FlgG is a rod protein of the bacterial flagellum, and our target is a sequence from Rhodospirillales. The site is a long, mostly helical surface, with hydrophobic side chains and alanines interspersed with polar and charged residues.

The target sequence: MIQGFSISVSGLMAQSKRLAVSADNVANMRSRGVDPEGPAEQPGAYRPQRVVDVTAGGGGVRGEVRPIAPASVETYEPSSPDADAEGRVNRPNVNLAEELVTQIQAQRAYEANAAAIRTQDEVTESLLDIKS

The starting design, an 88-residue minibinder: DIEELKVANEKLDILEKMLKDGDDTDVVARKVGTVLAKAARYANQQLIDYPAVDDEKAIEQFLKFQKKLAKLFKKGLKLLAKILEKEQ

A model of the two together, with the target as the first chain:
Amino acid sequence: MIQGFSISVSGLMAQSKRLAVSADNVANMRSRGVDPEGPAEQPGAYRPQRVVDVTAGGGGVRGEVRPIAPASVETYEPSSPDADAEGRVNRPNVNLAEELVTQIQAQRAYEANAAAIRTQDEVTESLLDIKS
Amino acid sequence: DIEELKVANEKLDILEKMLKDGDDTDVVARKVGTVLAKAARYANQQLIDYPAVDDEKAIEQFLKFQKKLAKLFKKGLKLLAKILEKEQ
């Protein structure tokens, strides 16, 4: 009972993190991108990330945050104040369609873990009712 | 906290109206991203703070909150899907 509940809760945590990281990428897809030839620290530049699922102790899953490589792509935006002499600017390497697929998968996994918790709770209630 | 979810739902309703009214799909998508990111971080914090409890009322409230979160996520993702269809 407790171990199965803990596994499902860890799944909720991993998938909510995956949703949050992907949604942040979408929120920032028009932010300033990293200059790949610039310094390591670039205030104001957005570095997109992704979450990968890894096995955690006790049979659960953990979401691990990893950078997306390359962090930026060059786009043609001659009217941008950040544009170079040829009208090019770095934008975060974020694709809306890919992020949507990621979020759909995470949302479905989130629901599966929530459903597992409901089933575990219903079984526990049935056992307690028998004792009364 | 259910109040946080009500605010997020209201924001998604506003964003859906903006999309229907022909607002810039790129702007709407980024705003949906912000709402979902905040909701997901809030969900993660609730799970970190969640104690292991034997209280059936606390478990019931937790499951009710999780169900409302799932509905919120579905709503936001449907908006993103509509944006992708319009950009085709």

Every structure and outcome here is computed; none comes from an experiment. Each round mutates the best design so far, called the parent, so mutated positions always belong to the binder.

We begin with L63I+Q66I+L77I, in the binder's third helix. L63 rests on target I117 and R118, Q66 hydrogen-bonds to target Y110, and L77 meets target L100, Q103, I104 and Q107. Where does this variant land relative to the starting design? Above it in predicted binding, so it becomes the parent.

I63 adds target D121, I77 gives up target L100, and I66 nestles against target L12, Y110 and A114. Trading a polar amide for a hydrocarbon plausibly suits that greasy patch, though no single mutation can take the credit.

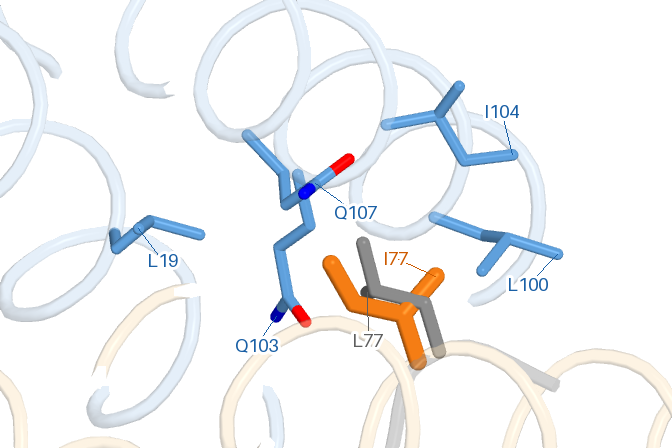
L77I near target L100, Q103, I104 and Q107, with the old side chain gray, the new one orange and target residues blue. Throughout, dashed lines are the polar contacts of just the one model drawn; the text goes by what most predictions agree on, which may be fewer bonds.

Next is A37G+E60D+F62Y. A37, in the second helix, sits against target A23 and D24; in the third, E60 lies near target E125 and F62 touches target V9. Does the trio leave binding intact? No, it is predicted to impair it.

G37 only grazes the target, D60 has no lasting contact, and Y62 adds target F5. Glycine may be the cost, since it removes a contacting methyl group and tends to loosen helices.

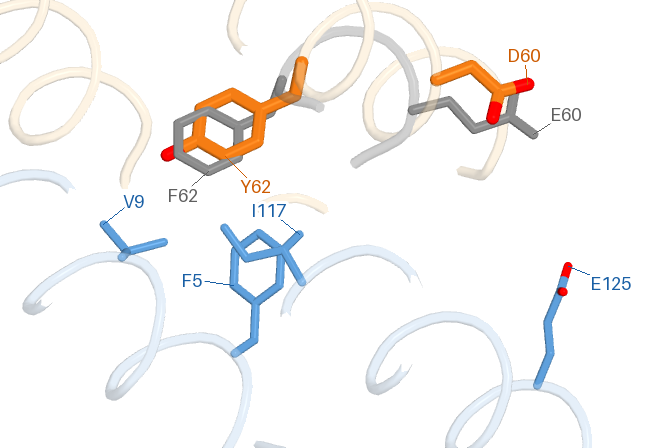
F62Y and E60D with target F5, V9, I117 and E125.

In D26S+G33Y+E56D, the second helix's D26 starts against target R30, G33 skims target A23, V26 and A27, and the third helix's E56 adjoins target E125. Does the variant bind less or more avidly than the parent? Far less avidly, by prediction.

No reliable bound arrangement emerges, so there are no new contacts to read. One guess is that tyrosine cannot fit where glycine lets the helices approach closely.

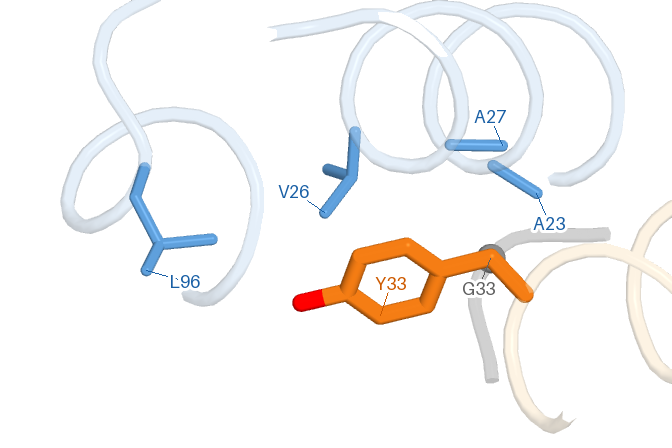
G33Y with target A23, V26, A27 and L96.

D26G+A40E+I66K changes D26, on target R30; A40, on target L19 and A20; and I66, on target L12, Y110 and A114. Would it outcompete the parent? No, it is expected to lose by a wide margin.

The binder docks differently, with E40 on target L19 and Q107, and K66 beside target V26 and A27, hydrogen-bonding to target Q103. Charges at two hydrophobic contacts probably make the original fit too costly.

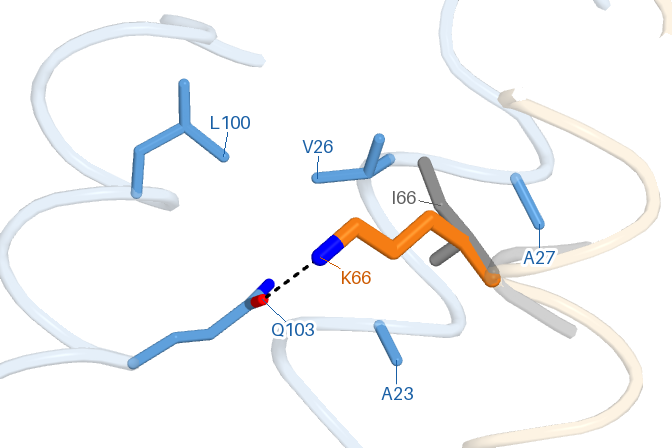
I66K near target V26, A27 and Q103, with the parent overlaid on the variant's position.

E60L+A70F+E87R runs along the third helix, where E60 is near target E125, A70 touches target Y110, and E87 brushes target L96. Where does it land against the parent? Below it, in the prediction.

F70 spreads over target Q107, Y110 and E111, R87 leans on target L96, and L60 just reaches target D121, while binder D26 loses target R30. The large ring might shift the binder enough to disturb distant contacts.

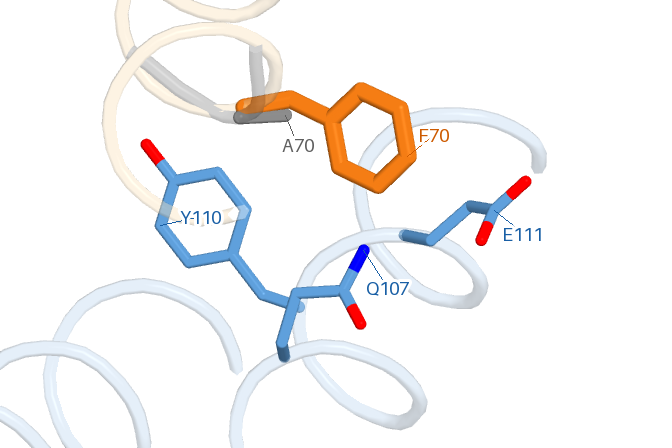
A70F with target Q107, Y110 and E111.

Now take T34M+A40L+A70R. T34 lightly touches target A27, A40 meets target L19 and A20, and A70 meets target Y110. Is binding left intact? No, predicted binding falls sharply.

M34 settles on target A27 and L40 keeps the alanine's partners, but R70 turns to target E111 and binder I66 loses target A114. Enlarging two close-fitting alanines may prop the helices apart.

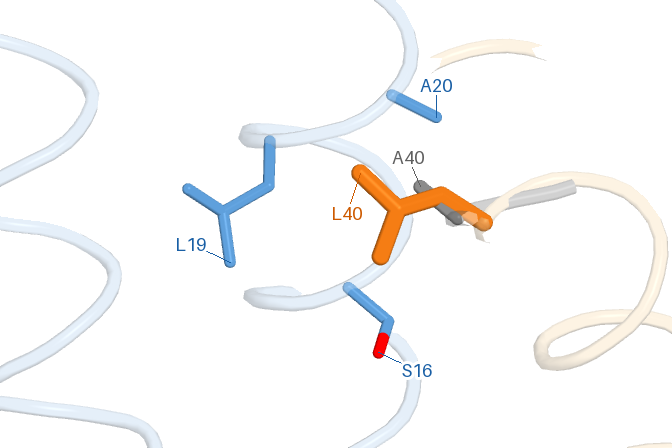
A40L with target S16, L19 and A20.

R30V+A81D alters binder R30, in the second helix against target A27, M29 and R30, and binder A81, in the third against target L100. Is binding more or less avid? Much less avid, as computed.

The binder finds no dependable placement. An aspartate pressed against leucine is a reasonable suspect, but valine is also short and a poor helix former.

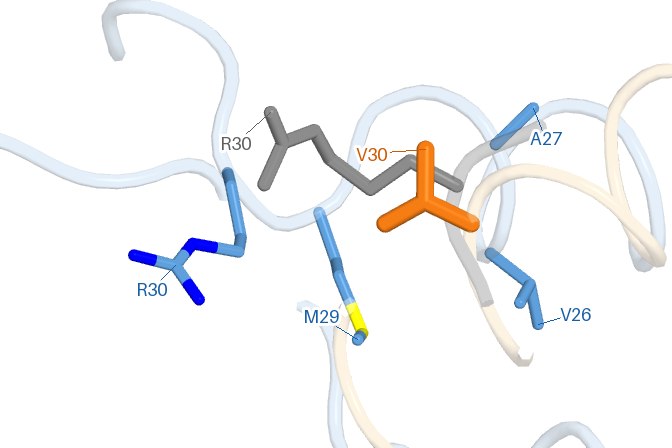
Binder R30V with target V26, A27, M29 and R30.

R30M alone replaces that same arginine facing target A27, M29 and R30. Would this variant outcompete the parent? Yes, it is predicted to, and it becomes the new parent.

M30 keeps all three partners, and binder D26 gains target M29. Methionine likely preserves the long reach that valine lacks while removing a positive charge from beside the target's own arginine.

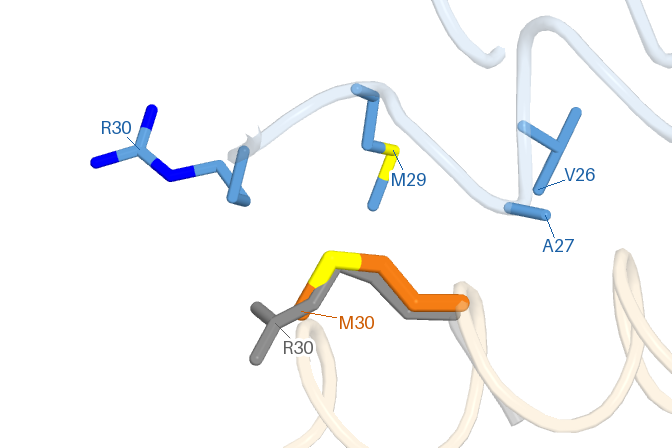
Binder R30M with target V26, A27, M29 and R30.

Y50I+A81F pairs Y50, a loop residue with no stable contact in this parent, with A81, on target L100. Where does the variant land? On par in predicted binding, so the parent stays.

I50 reaches target F5 and V9, F81 stays on target L100, and binder I66 swaps target Y110 for I117. Position 81 seems to have room for a large hydrophobic group, with no evident reward.

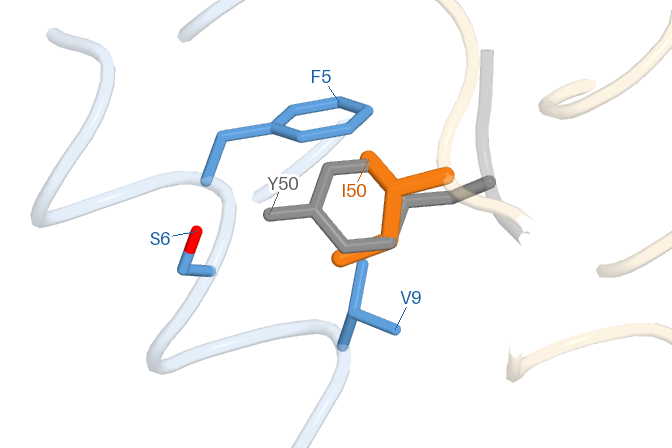
Y50I with target F5, S6 and V9.

A81K changes only that alanine on target L100. Does it leave binding intact? No, modelled binding weakens.

K81 still touches target L100, and binder L84 now does too, so lost contact is not the explanation. More likely a charge is unwelcome beside this leucine, which fits both the aspartate and phenylalanine rounds.

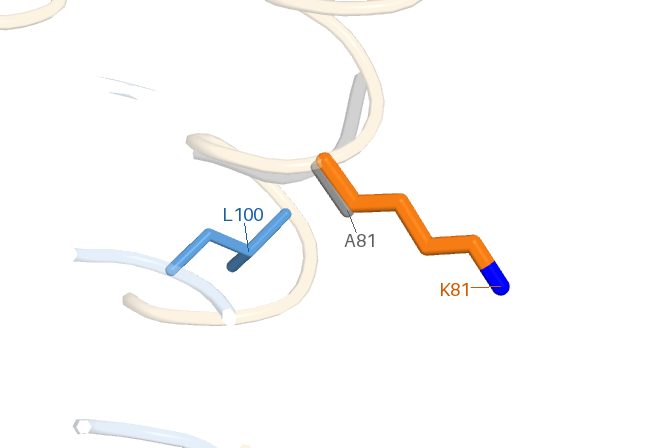
A81K with target L100.

E60K+L69Q stays in the third helix, where E60 currently has no regular partner and L69 lies on target Y110. Does the variant bind less or more avidly? More avidly, the prediction says, and both mutations carry forward in the new parent.

K60 forms a salt bridge with target E125, while Q69 remains on target Y110. Offering a positive charge to this acidic end of the site is the likelier cause, although neither mutation is tested alone.

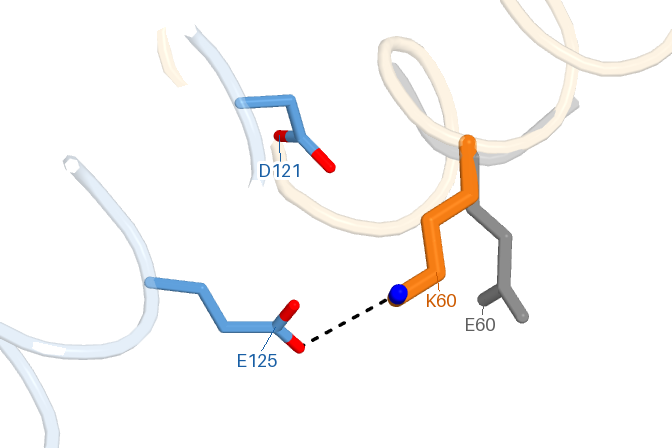
E60K with target D121 and E125.

In I2D+I59L+F62M, binder I2 sits in the first helix without a steady contact, I59 grazes target F5 and D121, and F62 rests on target V9. Would this one outcompete the parent? Plausibly not; they are predicted to be evenly matched.

D2 stays unengaged, L59 closes on target F5, and M62 loosens from target V9. Small gains and losses may cancel.

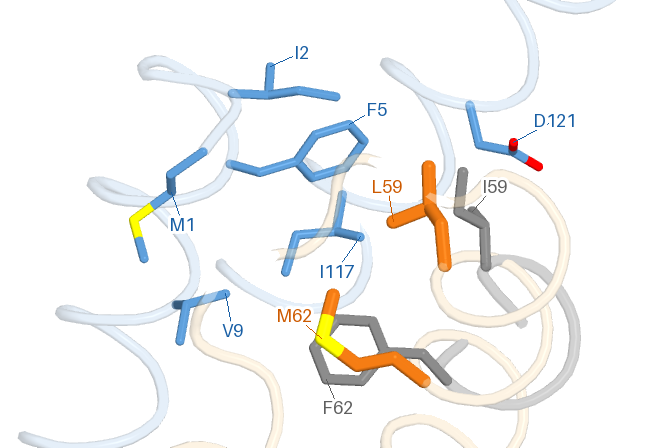
F62M and I59L near target F5, V9, I117 and D121.

E3P+N44I+P51M spans the binder's first helix, second helix and following loop. E3 has no persistent partner, N44 skims target M13 and S16, and P51 brushes target M1. Where does it land? Level with the parent, as modelled.

I44 engages target S16 and K17, and M51 finds target V9, but binder I48 lets go of target M13, perhaps offsetting them.

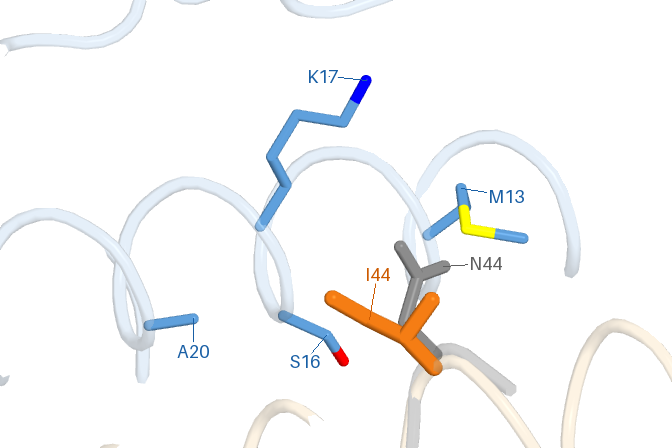
N44I with target M13, S16, K17 and A20.

I59L+E85K combines I59, in glancing contact with target F5 and D121, and E85, a third-helix residue with no regular partner. Is binding intact? Yes, predicted binding is essentially untouched.

L59 again meets target F5, K85 stays free, and binder K74 gains a salt bridge to target E111. These extra contacts bring no clear advantage.

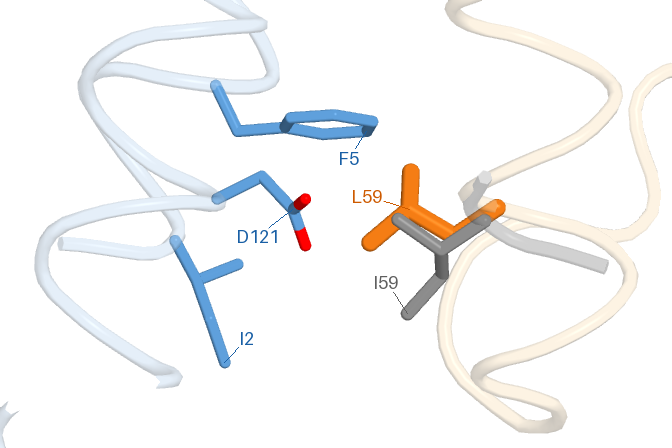
I59L with target I2, F5 and D121.

N44I by itself isolates the asparagine that skims target M13 and S16. Less avid or more? Equally avid, by computation.

I44 lies against target M13, S16 and K17. This partly polar patch may offer a hydrophobic side chain little to gain.

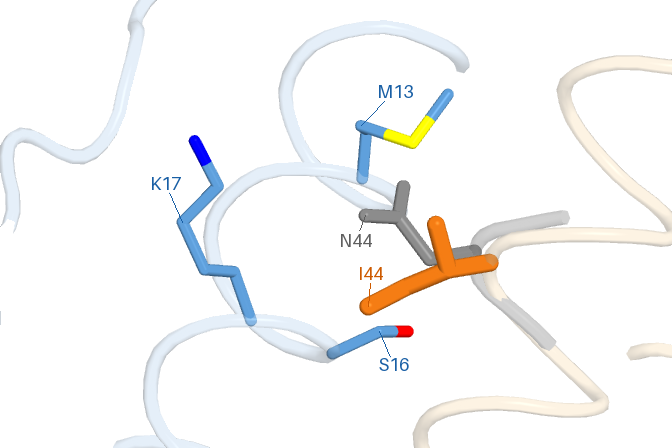
N44I with target M13, S16 and K17.

N44I+I48E+P51M changes I48, which rests on target M13, along with N44 and P51, lightly touching target M13 and S16, and target M1, respectively. Would it beat the parent to the target? Probably not; the prediction is a tie.

I44 meets target S16 and K17, M51 meets target V9, and E48 still touches target M13. Position 48 may be exposed enough to keep a charge in water.

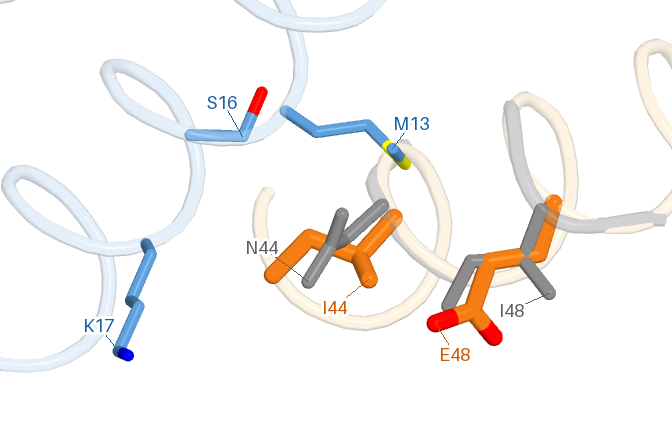
N44I and I48E with target M13, S16 and K17.

For A29S+K74E, A29 starts at the fringe of target V26, M29 and L96, and K74 lies along target Q107. Where does this pair land? On par with the parent in the prediction.

S29 keeps the same faint contacts, while E74 ends up near target E111. Neighboring acids should repel, so the contacts do not explain the tolerance.

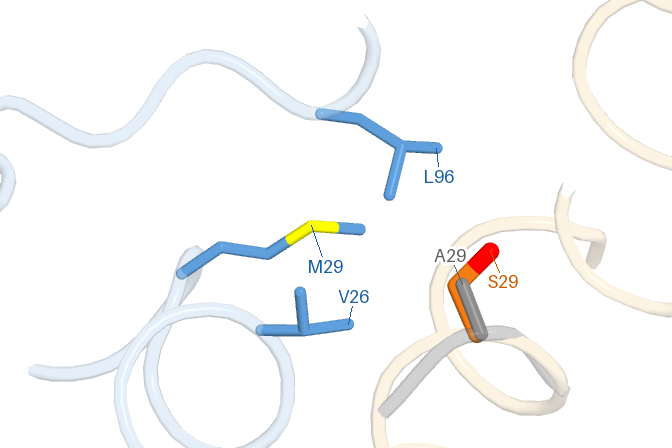
A29S with target V26, M29 and L96.

E56D+I59L shortens E56, which sits near the acidic target D121 and E125, and reshapes I59, which grazes target F5 and D121. Does binding survive? Yes, it is computed to be about the same.

D56 has no sustained contact, and L59 rests on target F5. Any repulsion relieved by withdrawing the acid appears minor.

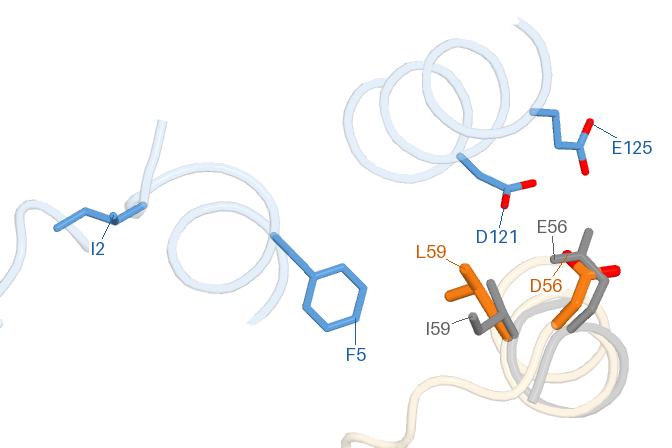
I59L and E56D with target I2, F5, D121 and E125.

A43H+A52L enlarges A43, in the second helix just within reach of target S16 and Y110, and A52, in the loop brushing target M1. Is the variant less or more avid? Equally avid, as predicted, and the parent stays.

H43 hydrogen-bonds to target Y110, and L52 covers target F5 and S6. However, binder D26, A40 and Q69 lose their packing against target R30, L19 and Y110, respectively, which suggests an even trade.

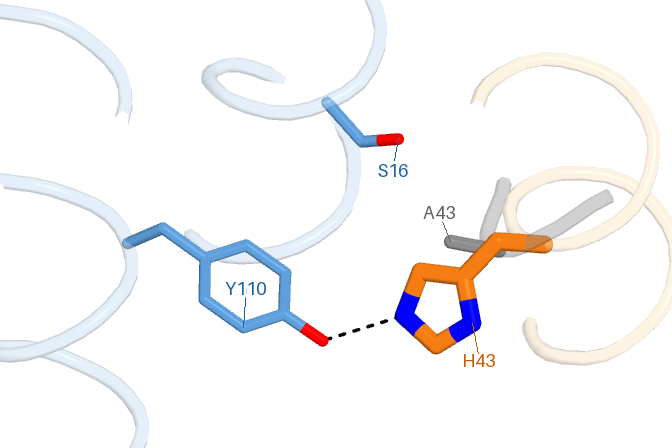
A43H with target S16 and Y110.

The best design overall carries R30M+E60K+L63I+Q66I+L69Q+L77I. It is predicted to bind far better than the start, with a confidently modelled interface.

Its sequence: DIEELKVANEKLDILEKMLKDGDDTDVVAMKVGTVLAKAARYANQQLIDYPAVDDEKAIKQFIKFIKKQAKLFKKGIKLLAKILEKEQ

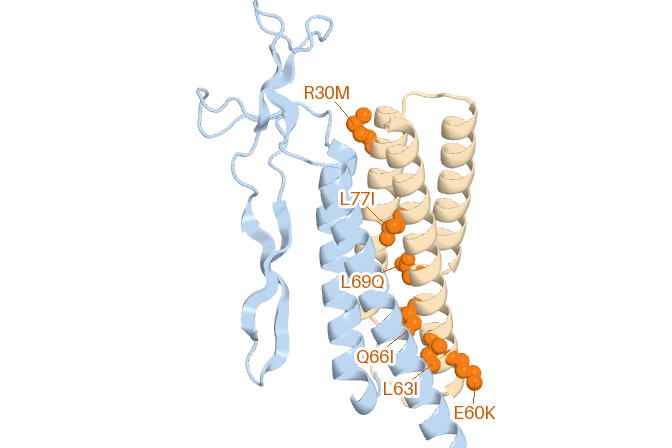
The final complex, with the target pale blue, the binder pale orange and side chains that differ from the start as orange spheres.

What does this target want? The predictions favor a largely hydrophobic face on the binder's second and third helices. Binder I63 covers target I117 and R118, I66 meets target L12 and A114, F73 lies on target L19 and Y110, I77 meets target I104, and L84 reaches target L96. The three isoleucines arrive together, and F73 and L84 are never varied, so their individual worth is unknown.

Around that core, the predictions favor a long, neutral methionine at binder position 30, beside the target's arginine, which is the one gain traced to a single mutation. They also appear to favor complementary charges: binder K60 pairs with target E125, while binder D26 and R41 pair with target R30 and D24.

The predictions suggest keeping binder G33, A37, A40 and A70 as they are, small and close to the target, although that evidence comes from combined mutations. They argue against a charge at binder position 81, and probably at 40 and 66. Extra hydrophobic contact around binder positions 44, 50 to 52 and 59 is tolerated, but brings no clear gain in predicted binding.